Interviewer: The binder is an antibody Fv, and the target is a helix-turn-helix conjugative transposon-like domain-containing protein from Paenibacillus, or possibly one domain of it.

Target sequence: MEAEGTRNPEGISHQFVETVKKAQNGDKASMEDILSLFSVDIEYLSKFIMLPREEAIQTLKIELMNIVYQDL

Starting design: VH: QVQLVQSGAEVKKPGASVKVSCKAFGYNFTYYFIHWVRQAPGQGLEWVGWIFPYRGSTRYAQKFQGRVTMTRDTSISTAYMELSRLRSDDTAVYYCARDIDIDDLYLIAYWGQGTMVTVSS VL: DIQMTQSPSSVSASVGDRVTIACQASQSISNNLNWYQQRPGKAPQLLIYKASTLQSGVPSRFSGSGSGTDFTLTINSLQPEDFATYYCQQSNNLPVTFGGGTKLEIK

Backbone model:
Amino acid sequence: MEAEGTRNPEGISHQFVETVKKAQNGDKASMEDILSLFSVDIEYLSKFIMLPREEAIQTLKIELMNIVYQDL
Amino acid sequence: QVQLVQSGAEVKKPGASVKVSCKAFGYNFTYYFIHWVRQAPGQGLEWVGWIFPYRGSTRYAQKFQGRVTMTRDTSISTAYMELSRLRSDDTAVYYCARDIDIDDLYLIAYWGQGTMVTVSS
Amino acid sequence: DIQMTQSPSSVSASVGDRVTIACQASQSISNNLNWYQQRPGKAPQLLIYKASTLQSGVPSRFSGSGSGTDFTLTINSLQPEDFATYYCQQSNNLPVTFGGGTKLEIK
Repeated sequence: MEAEGTRNPEGISHQFVETVKKAQNGDKASMEDILSLFSVDIEYLSKFIMLPREEAIQTLKIELMNIVYQDL
Repeated sequence: QVQLVQSGAEVKKPGASVKVSCKAFGYNFTYYFIHWVRQAPGQGLEWVGWIFPYRGSTRYAQKFQGRVTMTRDTSISTAYMELSRLRSDDTAVYYCARDIDIDDLYLIAYWGQGTMVTVSS
Repeated sequence: DIQMTQSPSSVSASVGDRVTIACQASQSISNNLNWYQQRPGKAPQLLIYKASTLQSGVPSRFSGSGSGTDFTLTINSLQPEDFATYYCQQSNNLPVTFGGGTKLEIK
């Protein structure tokens, strides 16, 4: 969350869209930011996958990255 | 022990196509990017593109757009690079290589032995 | 695209010498700079990543430094097996780009 998280929902949305666009274009830091933003959700969802924990987390990271790299 | 084993040397005429294979051993093939990097004789390293074997998404260097196609067959853990409309300046050793980890993108760590492609008239 | 400029293109040196190789990025790449060693007829091998971290099995005579745009590889007390070509590579953004290489030759 940027420093102005409570002040401008459109500013937050614009920041997230810019981060996704950068990641789609191959920016490493932006992809890492996206993975970090969803890290709690990935951990939570991993508990519902019939795989060892590390493999489940890896699979969810891969799915998220695949979604981001998808041609739009 | 991560290992990438590539197909043998190819000799082609200008205008032809070449398809190089890269078989992966010792890890889960779908979890890591495969890069293709070429090196002309006596020259430096040039990135051609990558494939993410999980669903087959790709990115190509601008220079190769429209001439390169990267694919994979997950059932045999094999990645492929096909380069069409070959020219003499496509003569190079073509390497496949794997990223070190999904968490450290574009860090190329494990290399195949290389495939020499010679394009001559 | 991020251009990687490597210098010198070649170096003549003797066993026991200290050698430094420079790599400059056309824009900041933070510490996303990797070094490779390539011996004649062989594939490149990862030597240093994240500017200064040695890959497992790499001798301590190799070191890397820098951040942002300016990076160096230093080889202390050259050994016969160190005569090879060295490449820098940025991992900050696609497309992946390499420096032009530095050929280290025996004097």

How does this design sit?

Designer: The heavy chain covers a helical stretch of the target, with aromatic side chains against Ile62 and Tyr69 and salt bridges to Lys61 and Glu63. CDR-H3 and the light chain meet around Gly26, Asp27 and Lys28. Binder residues carry H: or L:, target residues have no prefix, and numbering is sequential along each chain. Every structure and change in binding here comes from computation, not measurement.

Interviewer: The starting design is our incumbent, the best so far. What does the swap H:R55L in CDR-H2 do?

Designer: It is a predicted loss. H:Arg55 forms a salt bridge with Glu63 and rests against Asn66, while leucine keeps only the Asn66 contact. H:Arg59 also loses its hydrogen bond to the Tyr69 backbone. A hydrophobic side chain may be a poor match for these polar neighbors.

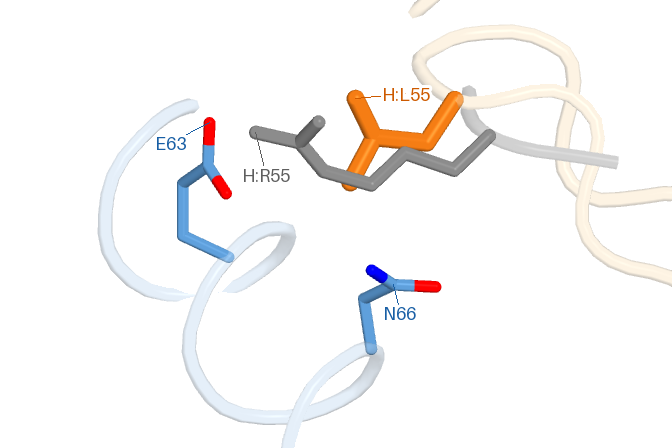
H:R55L beside Glu63 and Asn66, with the old side chain gray, the new one orange and target residues blue. These views use one predicted model apiece and draw its polar contacts as dashes; the text goes by what most predictions agree on, which may be fewer bonds.

Interviewer: And L:L94N, in CDR-L3?

Designer: That is computed to be unfavorable. Asparagine preserves both leucine's packing and its backbone hydrogen bond with Gly26, so the local contacts explain little. The cost may be indirect, since H:Tyr106 loses its own bond to the Gly26 backbone.

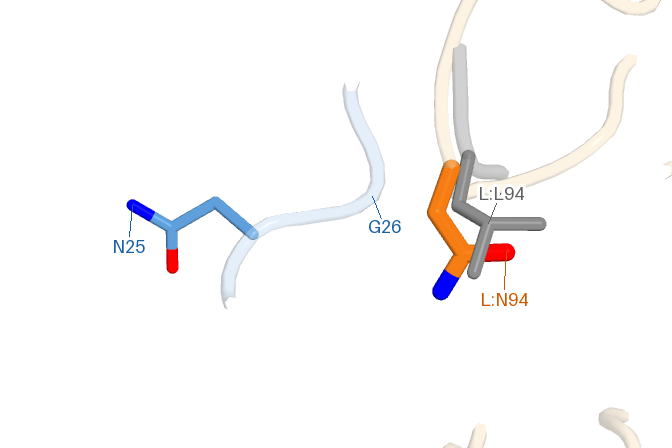
L:L94N beside target Asn25 and Gly26.

Interviewer: How does H:T30G/H:Y54L/H:Y106R fare?

Designer: It is predicted to be severely damaging, and no reliable pose emerges. In the incumbent, H:Thr30 only grazes Ile62, but H:Tyr54 lies against Ile62 and hydrogen-bonds to Glu63, while H:Tyr106 bonds to Gly26 and Tyr69. Removing both rings plausibly weakens two patches at once, though no swap can be singled out.

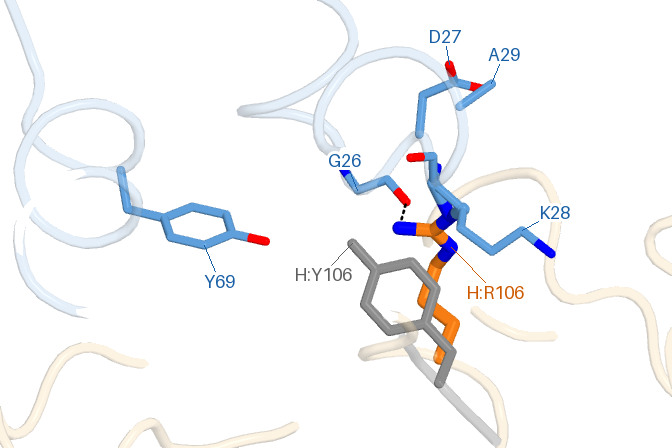
H:Y106R with target Gly26, Asp27, Lys28 and Tyr69.

Interviewer: What about H:I102F, in CDR-H3?

Designer: The swap is predicted to be deleterious. Isoleucine touches Ile62 and Met65, and phenylalanine adds Gln58 and Lys61. However, H:Arg59 and H:Tyr106 lose their hydrogen bonds to the backbones of Tyr69 and Gly26, respectively. The ring seems to gain local packing at the expense of the fit elsewhere.

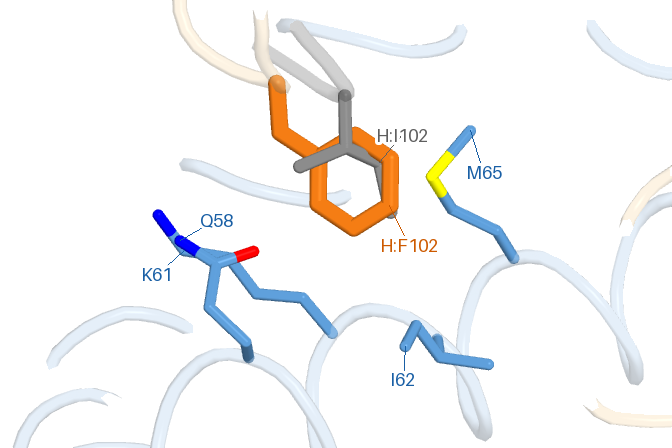
H:I102F among target Gln58, Lys61, Ile62 and Met65.

Interviewer: What happens with H:Y31L/H:F52Y/L:N32Q?

Designer: This candidate is predicted to be neutral, so the incumbent stays. H:Leu31 trades tyrosine's packing against Gln58 and Ile62 for Glu55 and Thr59, and its backbone bonds to Gln58. H:Tyr52 gains a hydrogen bond to Glu63 as H:Tyr54 loses one, and L:Gln32 keeps the bond to Lys28. The exchanges appear to cancel.

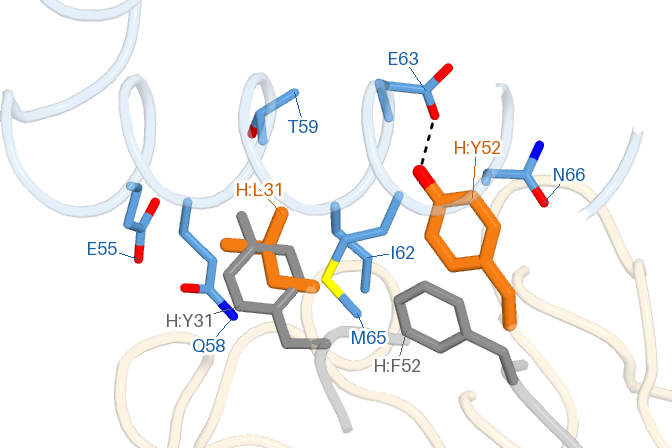
H:Y31L/H:F52Y with target Glu55, Gln58, Thr59, Ile62 and Glu63.

Interviewer: And H:Y31H/H:F52Y/H:R59E?

Designer: A large predicted loss, with no dependable placement of the binder. H:Tyr31 and H:Phe52 originally touch Ile62, and both change in the previous candidate without net harm. Suspicion therefore falls on losing H:Arg59, which donates hydrogen bonds to the Gln24 and Tyr69 backbones as glutamate cannot. That swap is not isolated, though.

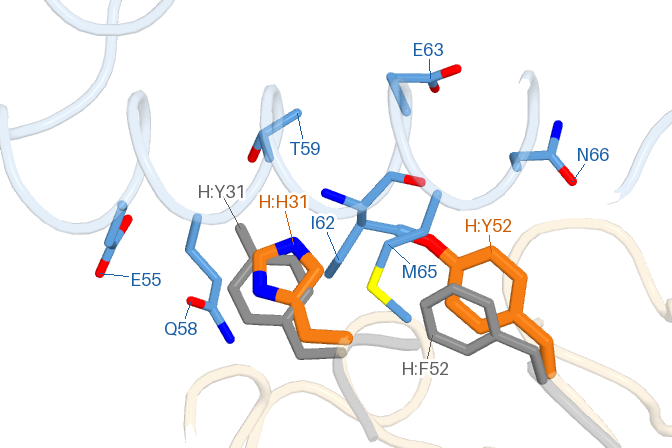
H:Y31H/H:F52Y with target Gln58, Ile62, Glu63 and Asn66.

Interviewer: Where does H:I102S/H:D104E/L:L94Q land?

Designer: It is computed to be strongly unfavorable, and the complex is too uncertain to read. Serine removes the hydrophobic bulk facing Ile62 and Met65. Glutamate lengthens an acid that pairs with Lys28 but also lies near Glu32, and glutamine replaces the leucine against Gly26. Any of these could contribute.

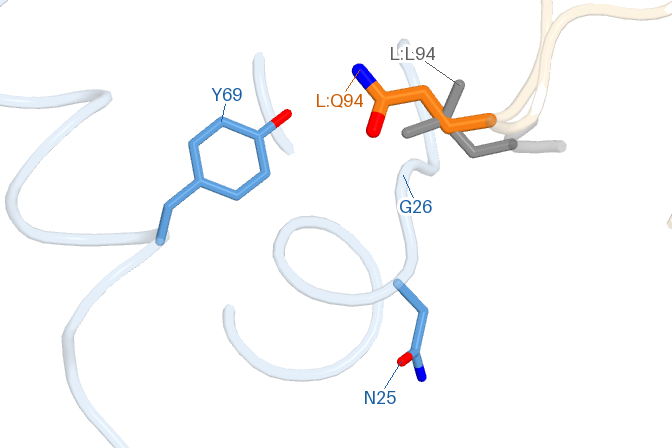
L:L94Q with target Asn25, Gly26 and Tyr69.

Interviewer: What does H:Y31D do alone, in CDR-H1?

Designer: It is predicted to be tolerated, without displacing the incumbent. Aspartate still touches Ile62 and replaces packing against Gln58 with a hydrogen bond. Asn66 loses its bond to H:Ser57 but gains contact with H:Tyr54. This position apparently does not require a ring.

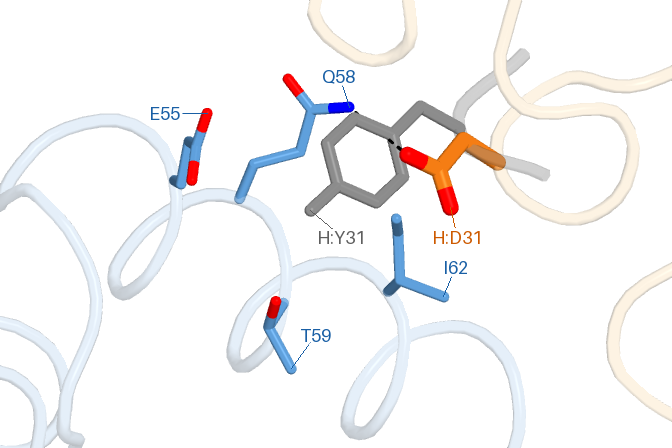
H:Y31D near target Glu55, Gln58, Thr59 and Ile62.

Interviewer: How about H:T30A/H:S57Y/H:L105D?

Designer: The predicted loss is large, and no trustworthy pose remains. H:Thr30 has little contact to give up, whereas H:Ser57 bonds to Asn66 and H:Leu105 nestles against Met31 and Met65. Placing a charge beside two methionines is probably costly, although the bulky new tyrosine may also interfere.

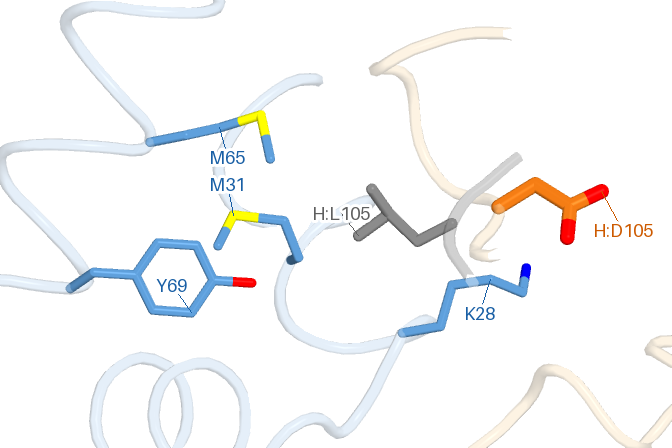
H:L105D with target Lys28, Met31, Met65 and Tyr69.

Interviewer: And L:S91Y, in CDR-L3?

Designer: That is predicted to be damaging. Serine scarcely reaches Lys28, and tyrosine presses against it. Meanwhile, the H:Leu105 backbone loses its bond to Lys28, and H:Tyr106 loses both its packing and its bond with Gly26. The added bulk may crowd CDR-H3.

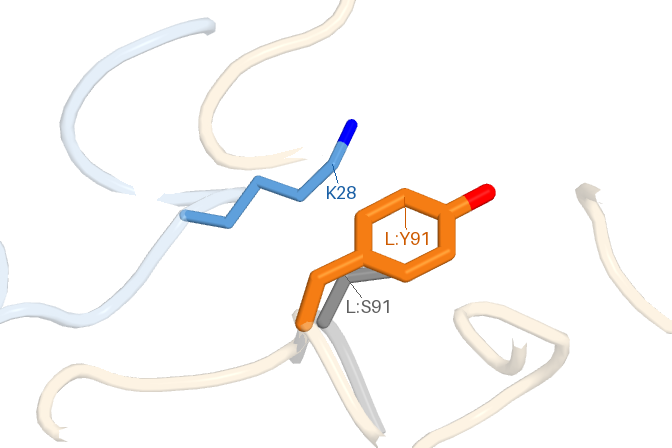
L:S91Y beside target Lys28.

Interviewer: What comes of H:Y31L/H:F33L/H:R55F?

Designer: A predicted loss, with the binder settling into a different position. H:Leu31 packs against Glu55 instead of Gln58 and Ile62. H:Leu33 gives up phenylalanine's contacts with Met65 and Tyr69 and merely brushes Ile62. H:Phe55 touches Thr59 and Glu63 without a salt bridge, and H:Tyr54 comes away from Ile62 and Glu63. With so much moving, the cause cannot be assigned.

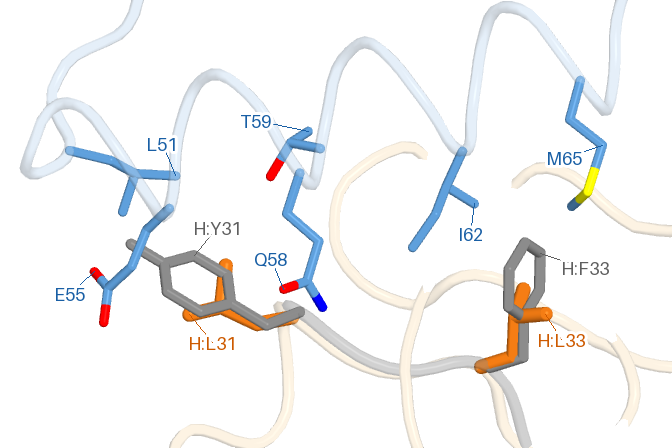
H:Y31L/H:F33L near target Glu55, Gln58, Ile62 and Met65, with the old binder laid onto the new pose.

Interviewer: And H:T30L/H:W50I/H:R59M?

Designer: This combination is computed to be unfavorable. H:Leu30 stays as peripheral as threonine. H:Ile50 lacks tryptophan's contact with Tyr69, and H:Met59 touches Tyr69 but cannot make arginine's hydrogen bonds. H:Phe33 also leaves Tyr69, which suggests that dismantling the cluster around this target ring is costly.

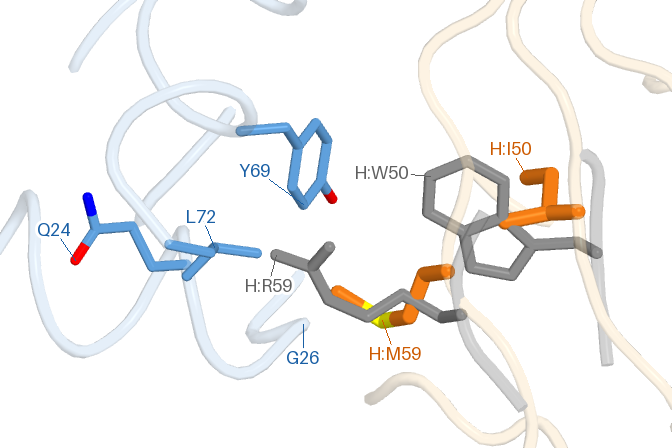
H:W50I/H:R59M with target Gln24, Gly26, Tyr69 and Leu72.

Interviewer: How does H:R55K/H:S57N/L:N92S fare?

Designer: It is a predicted gain and becomes the incumbent, so all three swaps carry forward. H:Lys55 keeps the Asn66 contact but drops the Glu63 salt bridge. H:Asn57 leans on Tyr69 instead of bonding to Asn66, and L:Ser92 retains the backbone-to-backbone bond with Lys28. H:Tyr54 gains Asn66, while H:Asp104 loses its Lys28 salt bridge and H:Tyr106 its Tyr69 bond. These contacts do not clearly explain the gain, but they suggest the Glu63 bridge is dispensable.

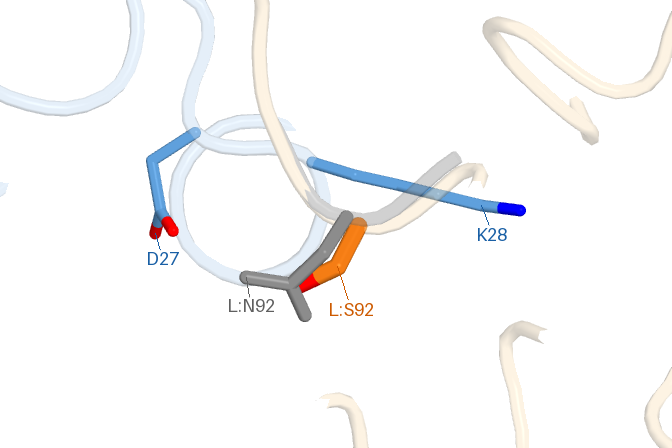
L:N92S beside target Asp27 and Lys28.

Interviewer: On that incumbent, what does H:Y106S do?

Designer: It is predicted to be highly deleterious, leaving no credible bound arrangement. H:Tyr106 lies against Gly26 and Lys28 and bonds to the Gly26 backbone. Serine also has a hydroxyl, but is probably too short to deliver it or fill the space. Here a single swap accounts for the loss.

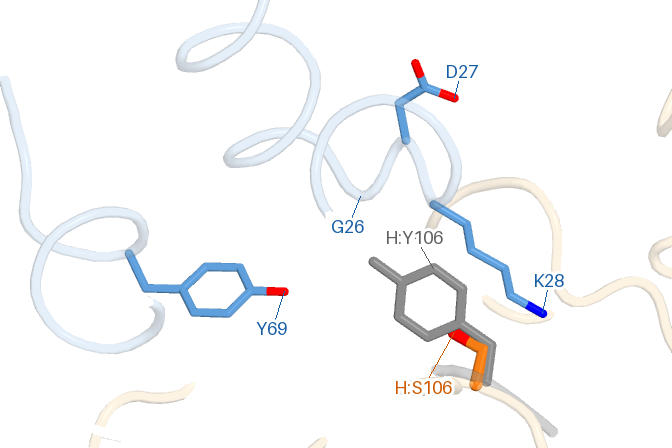
H:Y106S with target Gly26, Asp27, Lys28 and Tyr69.

Interviewer: What about H:I102M?

Designer: It is predicted to be neutral and is not kept. In this incumbent, isoleucine touches Gln58 and Lys61, and methionine adds Ile62. A flexible chain may be easier to accommodate than phenylalanine's rigid ring, but the extra contact brings no evident advantage.

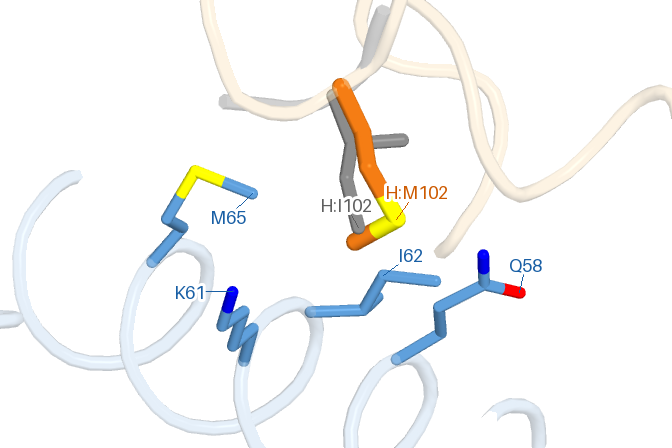
H:I102M among target Gln58, Lys61, Ile62 and Met65.

Interviewer: And H:D103Y/H:Y106R/L:N32G?

Designer: That candidate is computed to be very unfavorable. H:Tyr103 exchanges aspartate's Lys61 salt bridge for packing against Leu35 and Met65. H:Arg106 keeps the Gly26 bond and pairs with Asp27, but no longer touches Lys28. L:Gly32 lacks asparagine's bond to Lys28, and H:Leu105 lets go of it too. The new contacts seemingly cannot make up for releasing both lysines, though the swaps' separate effects are unknown.

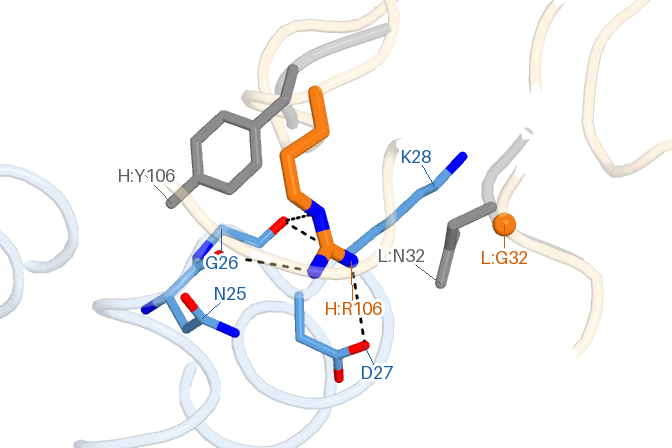
H:Y106R/L:N32G near target Asn25, Gly26, Asp27 and Lys28, with the old binder laid onto the new pose.

Interviewer: What happens with L:S91D?

Designer: It gives a predicted loss. Aspartate turns serine's marginal contact with Lys28 into a salt bridge, yet H:Tyr106 switches its hydrogen bond from Gly26 to Tyr69. Both replacements of L:Ser91 thus cost the Gly26 bond, so a small neutral residue may best leave CDR-H3 undisturbed.

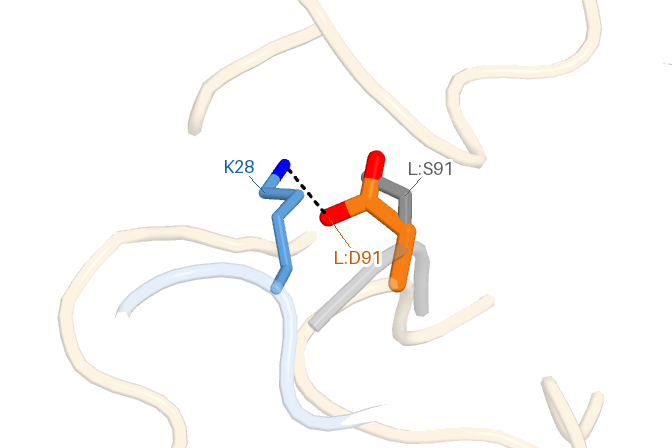
L:S91D beside target Lys28.

Interviewer: And H:Y106W?

Designer: This swap is predicted to be beneficial and joins the incumbent. Tryptophan keeps the Gly26 backbone bond, presumably through its ring NH, and packs against Tyr69 instead of Gly26 and Lys28. H:Leu105 also shifts its packing from Lys28 to Tyr69, which H:Asn57 leaves. H:Asp104 regains its Lys28 salt bridge, and H:Arg59 trades its Gln24 bond for a salt bridge with Asp71. The larger ring may help by linking Gly26 and Tyr69.

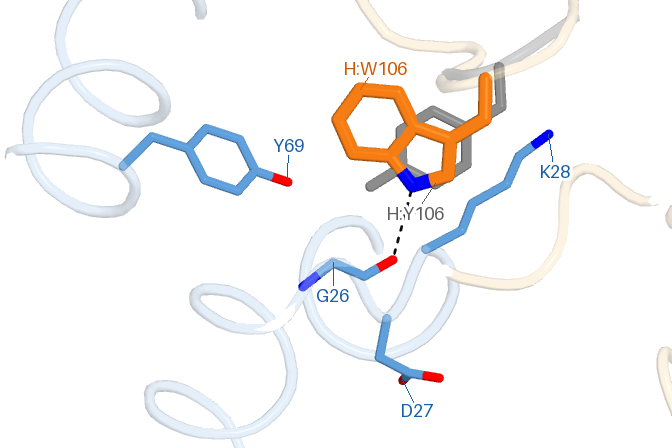
H:Y106W with target Gly26, Asp27, Lys28 and Tyr69.

Interviewer: Which design comes out best overall?

Designer: The one carrying H:R55K/H:S57N/H:Y106W/L:N92S, a large predicted gain over the start, with a confidently modelled interface.

Final design: VH: QVQLVQSGAEVKKPGASVKVSCKAFGYNFTYYFIHWVRQAPGQGLEWVGWIFPYKGNTRYAQKFQGRVTMTRDTSISTAYMELSRLRSDDTAVYYCARDIDIDDLWLIAYWGQGTMVTVSS VL: DIQMTQSPSSVSASVGDRVTIACQASQSISNNLNWYQQRPGKAPQLLIYKASTLQSGVPSRFSGSGSGTDFTLTINSLQPEDFATYYCQQSSNLPVTFGGGTKLEIK

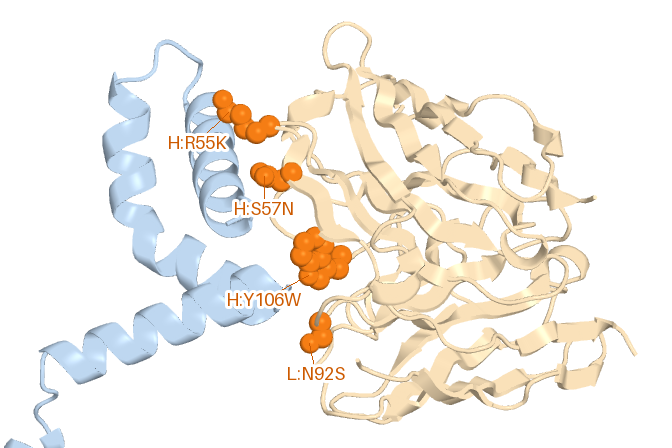
The whole final complex, with the target pale blue, the binder pale orange and side chains that differ from the start as orange spheres.

Interviewer: So what does this target want from a binder?

Designer: The predictions favor a large aromatic hydrogen-bond donor at H:106, with tryptophan ahead of tyrosine and serine far behind. Its bond to Gly26 disappears in several losing candidates, although keeping it is no guarantee. They also favor surrounding Tyr69 with H:Phe33, H:Trp50, H:Arg59 and hydrophobic H:Leu105, and covering Ile62 with rings at H:52 and H:54, though that evidence comes from combined swaps.

In the preferred model, H:Asp103 and H:Asp104 pair with Lys61 and Lys28, L:Asn32 bonds to Lys28, and CDR-L3 holds the backbone from Gly26 to Lys28. Lysine at H:55, asparagine at H:57 and serine at L:92 are favored as a set. There is some freedom at H:31, and H:102 accepts isoleucine or methionine.

The predictions discourage leucine at H:55, phenylalanine at H:102, asparagine at L:94, and tyrosine or aspartate at L:91. Acids at H:59 and H:105 are suspect too. Added packing or a new salt bridge is not expected to help when it costs H:106 its bond to Gly26.